Designing a minibinder against a phage protein

The target is a phage protein, or possibly one domain of it, with this sequence: MPIKLSSVNVRIAGPDGRVLSEGRAEFSGTAFWLAAQREMKLRHLVGTSFEGALTYLADNGYNVTFSKGEKQ

The starting binder has this sequence: SKLKVVRFNAGSFSFKIELEQDKNGKWIAPGKVEITSPNAKDVEVYPEPGRVRIEITLNGRRILITIDFDENGEIDEINIRRLPD

Here is the predicted structure of the unmutated complex.
């Protein structure tokens, strides 16, 4: 039986801890892309692989957090 | 002992995490974390009470995935970051 996570909050924070983008999505491989689309510095990650985008974020010291969503 | 299985997907990764509840009521993954991915290498798993830390090598970078579990053994938070050099 498949386990389905409820909607999640996706937060992308820069190296200084400042939140660059945050939004809600169903948990999936694309959740952080939705958040990245909203941030001009990260728009070039749209259409790249999940792994490639993570590599870029890691190289630049960004952190990605998926958490249980707050009510929206 | 009490047992459950948590599954989730992220990109090309597919995770299967078997959890057992310890004597203090904390969920821990002592048995098995299965990761299916064509791109991940050198996977190391470090279970802790209430969380699991998973280190992988992805495109030459060492990545830490930290998964926190709530009191019911459900995923509460997933953090992904590069380990410091």
């Amino acid at each position: 039986m498949p386990i389905k996570l409820s909607s999640v909050n996706v937060r992308i924070a820069g190296p200084d801890g400042r939140v660059l983008s945050e939004g809600r999505a169903e948990f999936s491989g694309t959740a952080f892309w939705l958040a990245a689309q909203r941030e001009m510095k990260l728009r070039h990650l749209v259409g790249t692989s999940f792994e490639g985008a993570l590599t870029y974020l890691a190289d630049n010291g960004y952190n990605v957090t998926f958490s249980k969503g707050e009510k929206q | 002992s009490k047992l459950k299985v948590v599954r989730f997907n992220a990109g090309s990764f597919s995770f299967k995490i078997e959890l057992e509840q310890d004597k203090n009521g904390k969920w821990i993954a002592p048995g098995k974390v299965e990761i299916t991915s064509p791109n991940a290498k050198d996977v190391e798993v470090y279970p802790e009470p209430g969380r699991v830390r998973i280190e992988i090598t992805l495109n030459g970078r060492r990545i830490l995935i930290t998964i926190d579990f709530d009191e019911n053994g459900e995923i509460d938070e997933i953090n992904i970051r590069r380990l410091p050099d």

All structures and binding outcomes described here are computed predictions, and none has been measured.

What does the binder change Arg82Leu do? Arg82, on the binder's last strand, rests against target Ala58 and forms a salt bridge with target Asp59. Predicted affinity is far lower, and the starting design remains the incumbent, the best design so far. The variant cannot be placed on the target with confidence. Leucine has no charge to offer Asp59, so the missing salt bridge is a likely cause.

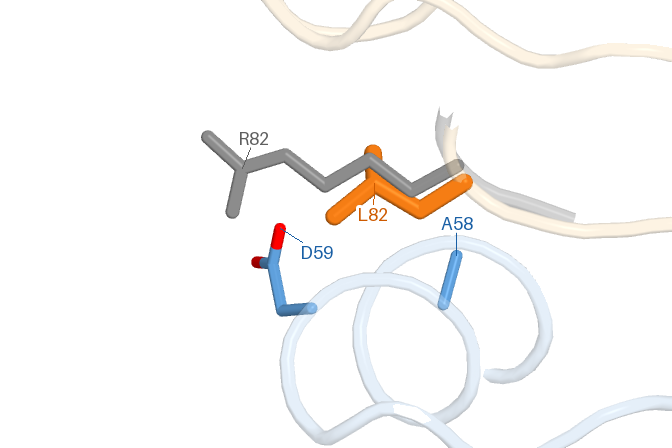
Binder change Arg82Leu beside target Ala58 and Asp59, with the old side chain in gray, the new one in orange and target residues in blue. Each close-up shows one of several predicted models, with close polar atoms joined by dashes; a bond that most other predictions lack is treated as absent in the text.

How does the binder fare with Ala10Ser and Ile35Val together? Ala10, on the first strand, touches target Phe50, while Ile35, on the fourth, has no lasting target contact. The modelled interaction gets stronger, and this variant becomes the incumbent. Ser10 still touches Phe50, and Val35 stays off the target. Binder Phe8 gains contact with Phe50 and binder Asn39 hydrogen-bonds to target Glu51, though binder Ser12 and Asn59 lose hydrogen bonds. The interface may have settled differently, but neither change can be credited alone.

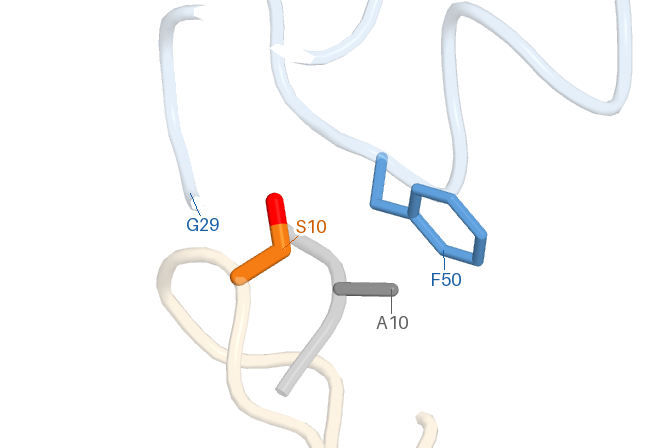
Binder change Ala10Ser beside target Gly29 and Phe50.

What happens with Ser10Ala and Pro30Val? Binder Ser10 lies against target Phe50, and Pro30 sits in a binder loop without steady target contact. The pair is predicted to be advantageous, giving a new incumbent that carries Val30, Val35 and the original Ala10. The alanine keeps the Phe50 contact. Binder Phe8 shifts from target Phe27 and Phe50 to Phe66, binder Pro38 meets target Glu51, and binder Asn9 gains a backbone hydrogen bond to target Ser28. A methyl group may suit an aromatic neighbor better than a hydroxyl does, although the loop change could matter as much.

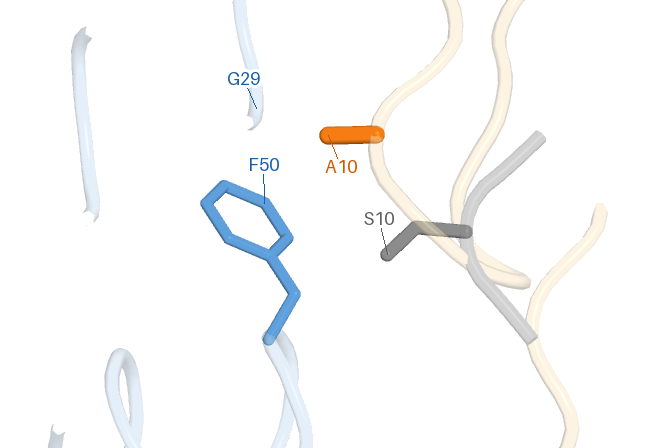
Binder change Ser10Ala beside target Gly29 and Phe50.

What comes of combining Ser37Gly with Arg82Thr? The binder's loop residue Ser37 hydrogen-bonds to target Glu51, and Arg82 contacts target Ala58 and Asp59. These changes are expected to hurt badly and are dropped. Gly37 loses hold of the target. Thr82 touches Ala58 and hydrogen-bonds to its backbone, but makes no salt bridge. Two acidic target residues each lose a partner, and either loss could explain the result.

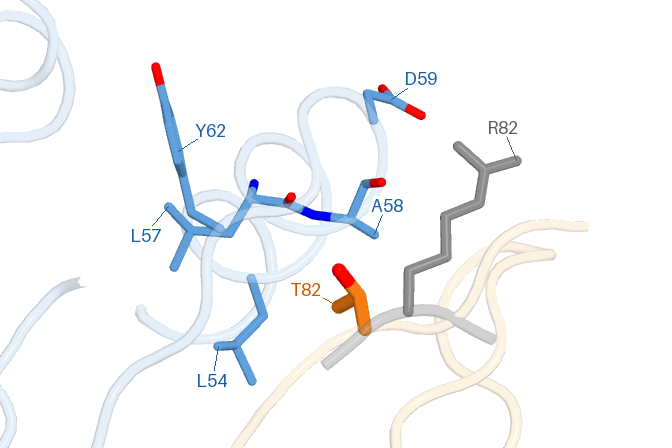
Binder change Arg82Thr among target Leu54, Leu57, Ala58, Asp59 and Tyr62.

How do Asn39Phe and Asp76Ala affect the design? In a binder loop, Asn39 hydrogen-bonds to target Glu51, while Asp76, on the last strand, pairs its backbone with that of target Lys68. The combination is predicted to be very damaging, so the incumbent stands. Phe39 lies against Glu51 without the hydrogen bond, Ala76 keeps the backbone pairing, and binder Phe8 leaves target Ser28 and Phe66. The cost could come from losing the amide at 39 or the negative charge near Lys68.

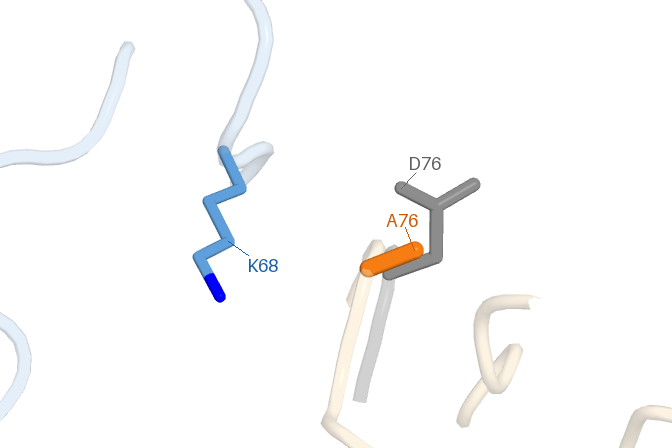
Binder change Asp76Ala beside target Lys68.

What is the effect of Ile67Val? Ile67 lies on the binder's seventh strand and has no persistent contact with the target. Predicted affinity is higher, and Val67 joins the incumbent. The valine does not engage the target either, and binder Asn9 loses its backbone hydrogen bond to target Ser28. The contacts do not explain the gain, though a smaller side chain might adjust packing within the binder.

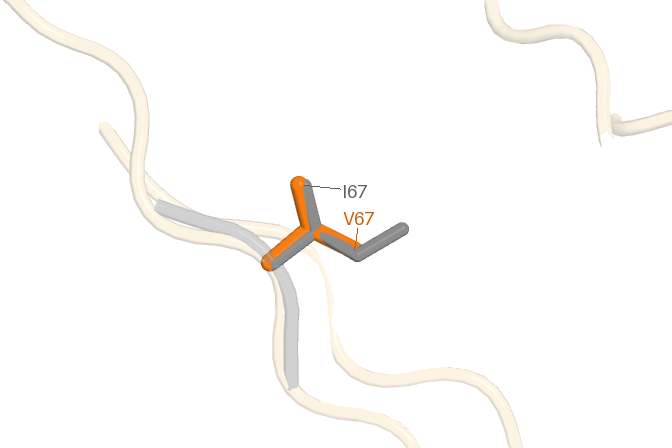
Binder change Ile67Val, with no target residue close enough to draw.

Where do Asn9Arg and Ile28Val take the design? Binder Asn9, on the first strand, only grazes target Ser28, and binder Ile28, on the third, makes no regular target contact. The modelled interaction gets much weaker, and neither change is kept. Arg9 and Val28 are as uninvolved with the target as the residues they replace, while binder Pro38 loses contact with target Glu51. So small a difference hardly accounts for so large a drop.

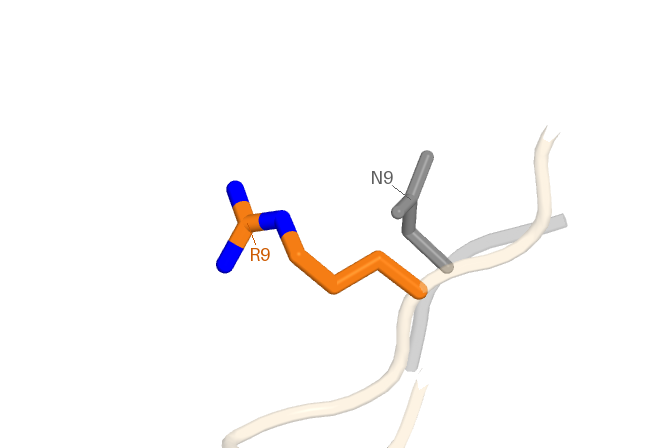
Binder change Asn9Arg, with no target residue near enough to show.

What does Asn9Arg do by itself? The binder's Asn9 again starts in faint contact with target Ser28. The change is predicted to be tolerated, with no real gain, and the incumbent stays. Arg9 brushes Ser28, and the contact between binder Pro38 and target Glu51 disappears here too. The previous drop therefore probably comes from Ile28Val, alone or in combination, perhaps through an effect on the binder's fold.

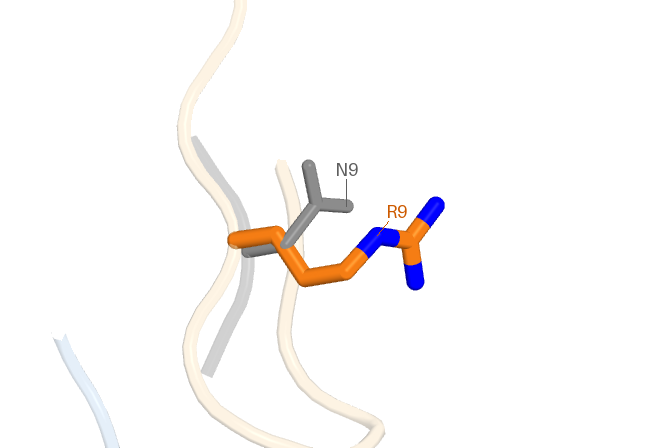
The old and new side chains of binder change Asn9Arg, with no target residue in range.

How does a variant with Ser12Arg and Ser37Asp perform? Both serines lie in binder loops by target Glu51, which Ser12 skims and Ser37 holds through a hydrogen bond. Predicted affinity is much lower, and the variant is set aside. Arg12 makes a backbone hydrogen bond to Glu51, but Asp37 puts a negative charge close to that glutamate, and binder Phe8 and Phe13 lose contacts with the target's aromatic rings. Charge repulsion is a plausible cause, although the two changes are not separated.

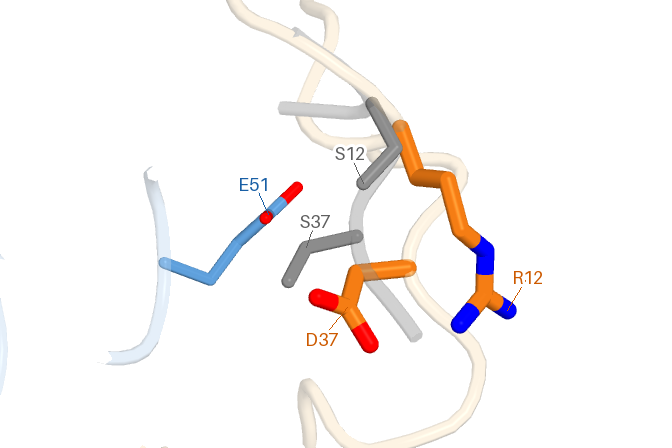
Binder changes Ser37Asp and Ser12Arg around target Glu51.

What follows from Asn79Tyr? On the binder's last strand, Asn79 hydrogen-bonds to Asn63 and Thr65 on a target strand. The change is predicted to be very harmful and is not adopted. Tyr79 leans on Asn63 and makes neither hydrogen bond, while binder Phe8 moves from target Ser28 to Phe27. This polar patch seems to suit a short amide, which can both donate and accept hydrogen bonds, better than a large ring.

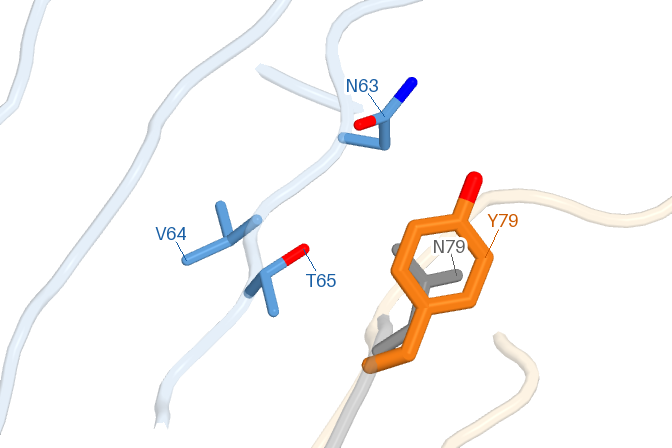
Binder change Asn79Tyr beside target Asn63, Val64 and Thr65.

What if Asn39Phe comes with Asp76Leu? In the present incumbent, binder Asn39 only brushes target Glu51, and binder Asp76 lightly touches target Phe66, Ser67 and Lys68. The modelled interaction gets far weaker, leaving the incumbent in place. Phe39 rests on Glu51 and Leu76 pairs its backbone with Lys68, but binder Ser37 loses its hydrogen bond to Glu51 and binder Phe8 again leaves target Ser28 and Phe66. Like alanine, leucine removes a negative charge near the lysine, which may be the shared problem.

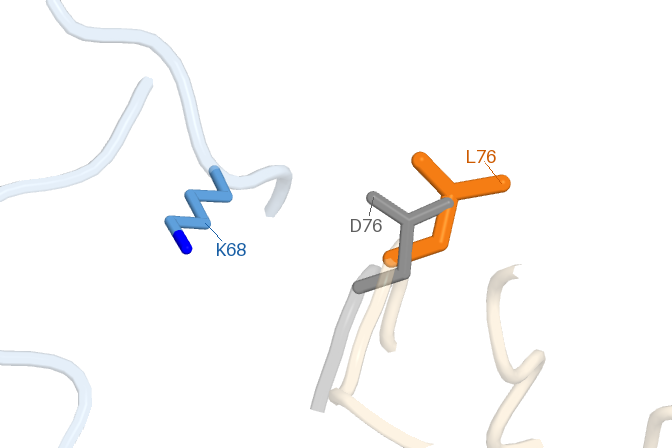
Binder change Asp76Leu beside target Lys68.

What if Asn39Phe comes with Ser12Thr? Binder Ser12 and Asn39 both make only glancing contact with target Glu51. Predicted affinity is about the same, so the incumbent is retained. Thr12 hydrogen-bonds to Glu51 and Phe39 settles against it, while binder Pro38 loses its contact there. Since Phe39 can be accommodated, suspicion for the earlier Phe39 variants shifts toward the loss of binder Asp76, though that position is not changed alone.

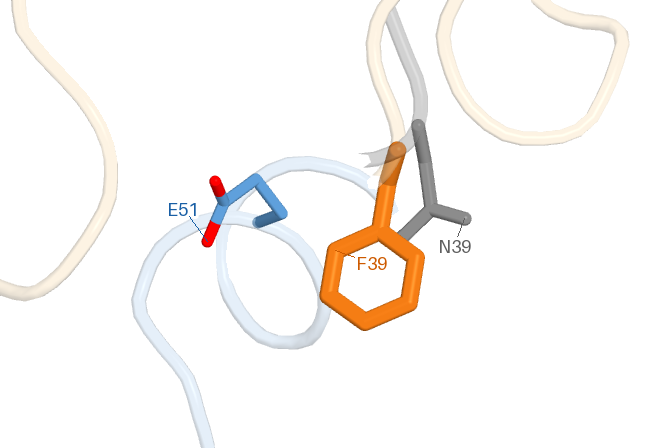
Binder change Asn39Phe beside target Glu51.

How does Ser12Thr do alone? The binder's Ser12 is just within reach of target Glu51. The change is predicted to be harmless but of no clear benefit, and it is not carried forward. Thr12 hydrogen-bonds to Glu51, and the other contacts hold. An added hydrogen bond may bring little when it merely replaces one with water. This also suggests that Thr12 is not masking a large penalty from Phe39 in the previous variant.

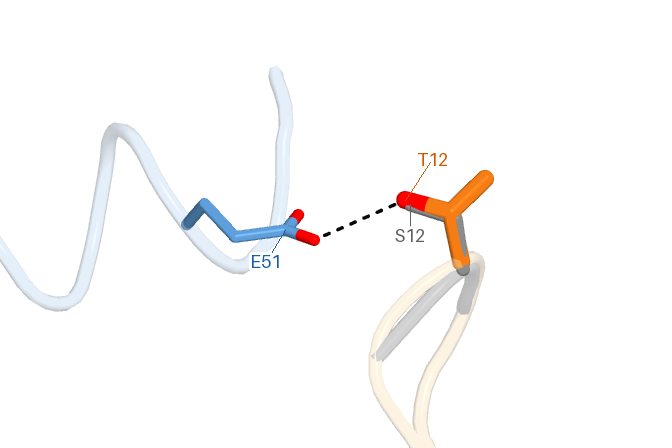
Binder change Ser12Thr beside target Glu51.

What results from Asn39Tyr plus Ile63Val? Binder Asn39 grazes target Glu51, and binder Ile63, on the seventh strand, grazes target Ala58. Together they are expected to hurt greatly, and both are discarded. Tyr39 lies against Glu51, binder Pro38 loses that contact, and Val63 remains at the edge of Ala58. Binder Arg61 and Ile80 even gain contacts, so the interface offers no clear explanation. Given that a similar ring can be tolerated at 39, poorer internal packing around Val63 is one possibility.

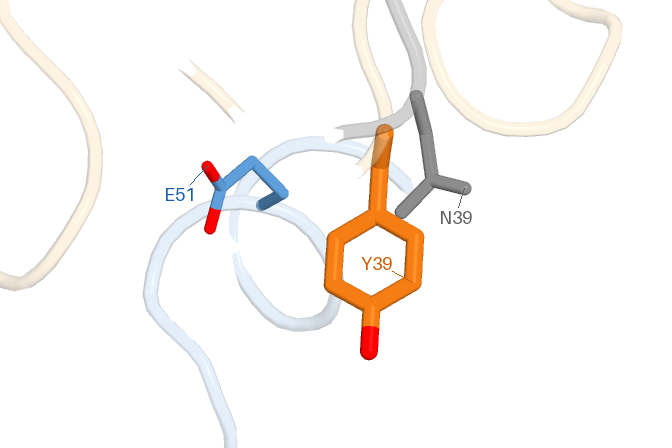
Binder change Asn39Tyr beside target Glu51.

How does the design respond to Ser37Tyr? The small hydroxyl side chain of binder Ser37 hydrogen-bonds to target Glu51. Predicted affinity is far lower, and the serine stays. Tyr37 rests on Glu51 and hydrogen-bonds to its backbone and to target Thr55. However, binder Leu58 loses contact with target Glu51 and Leu54, and binder Asn59 loses its own hydrogen bond to Thr55. The bulky ring appears to gain its contacts by pushing other binder residues off the target helix.

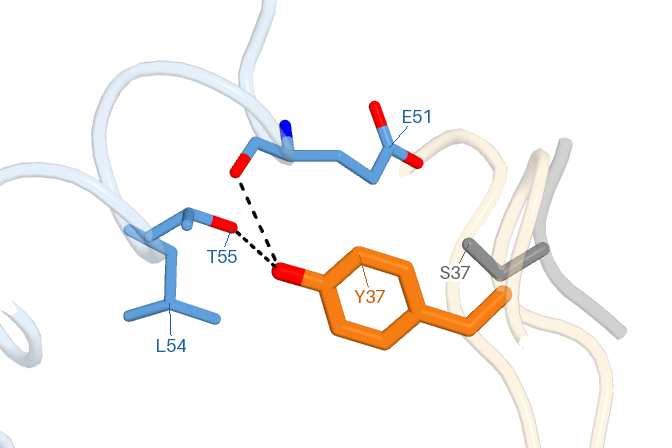
Binder change Ser37Tyr beside target Glu51, Leu54 and Thr55.

What does Arg82Glu bring? Binder Arg82 still lies against target Ala58 and pairs with target Asp59. The change is predicted to be severely damaging, and the incumbent is unchanged. No reliable bound arrangement emerges, so there are no new contacts to inspect. Reversing the charge would remove the salt bridge and probably repel Asp59.

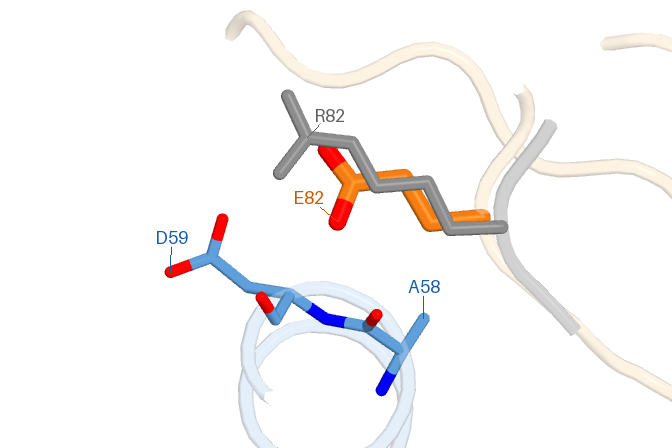
Binder change Arg82Glu beside target Ala58 and Asp59.

And what about Arg82Val? It replaces the same binder arginine, which spans target Ala58 and Asp59. The modelled interaction gets much weaker, so Arg82 is kept. The binder's placement on the target is again uncertain. Valine carries no charge that could repel Asp59, which suggests that losing the long, positive side chain is costly enough in itself.

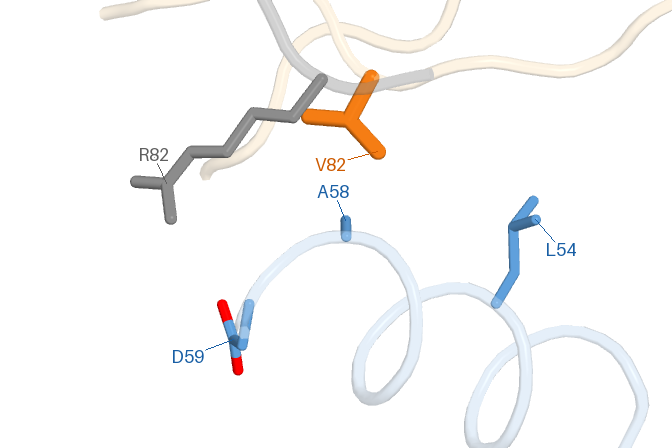
Binder change Arg82Val beside target Leu54, Ala58 and Asp59.

How do Ser37Tyr and Arg82Leu behave together? Binder Ser37 hydrogen-bonds to target Glu51, and binder Arg82 engages target Ala58 and Asp59. The pair is predicted to be very harmful and does not displace the incumbent. Tyr37 touches Glu51 and Leu82 touches Ala58, but the hydrogen bond and salt bridge are gone, and binder Leu58 parts from target Leu54. Simple packing apparently cannot replace the polar pairings, in keeping with the result for each change alone.

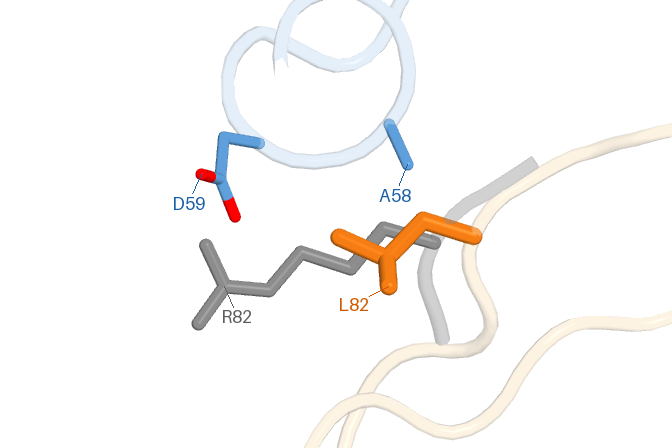
Binder change Arg82Leu beside target Ala58 and Asp59.

The best design overall is the incumbent established by Ile67Val, with this sequence: SKLKVVRFNAGSFSFKIELEQDKNGKWIAVGKVEVTSPNAKDVEVYPEPGRVRIEITLNGRRILITVDFDENGEIDEINIRRLPD

It differs from the start by Pro30Val, Ile35Val and Ile67Val. Its predicted affinity is far higher, and its interface is modelled with confidence. None of the three valines makes steady contact with the target, so they probably act through the binder's shape, and only Ile67Val is tested alone.

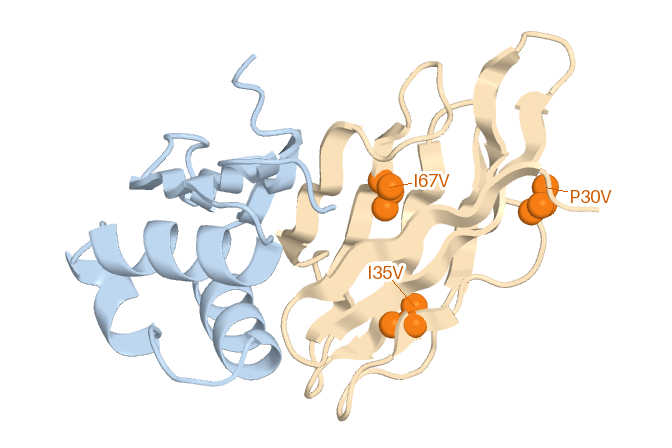
The whole final complex, with the target in pale blue, the binder in pale orange and side chains that differ from the start as orange spheres.

The predictions favor a binder that pairs a strand with the target's strand and also covers the neighboring helix. Binder Ile78 and Ile80 make backbone hydrogen bonds to target Phe66 and Val64, and their nonpolar side chains meet Phe66 and Leu54. Further nonpolar contact comes from binder Phe8 on target Phe66, binder Ala10 and Phe13 on target Phe50, and binder Leu58 on target Leu54. Apart from Ala10, these positions are never varied, so their roles are read from the modelled structure.

Around that center, the predictions favor well-matched polar side chains on the binder: a long, positive arginine at 82 for target Asp59, a small serine at 37 for target Glu51, and an asparagine at 79 for target Asn63 and Thr65. Binder Arg61 and Asp70 add salt bridges to target Asp59 and Lys68, binder Asn59 hydrogen-bonds to target Thr55, and binder Asp76 is probably worth keeping. Binder positions 9, 12 and 39 allow some variation. The changes to avoid are neutral or acidic replacements at 82, bulky rings at 37 or 79, and probably a negative charge beside target Glu51. Trimming isoleucine to valine depends on the site: it is predicted to help at binder position 67, but is suspect at 28 and 63.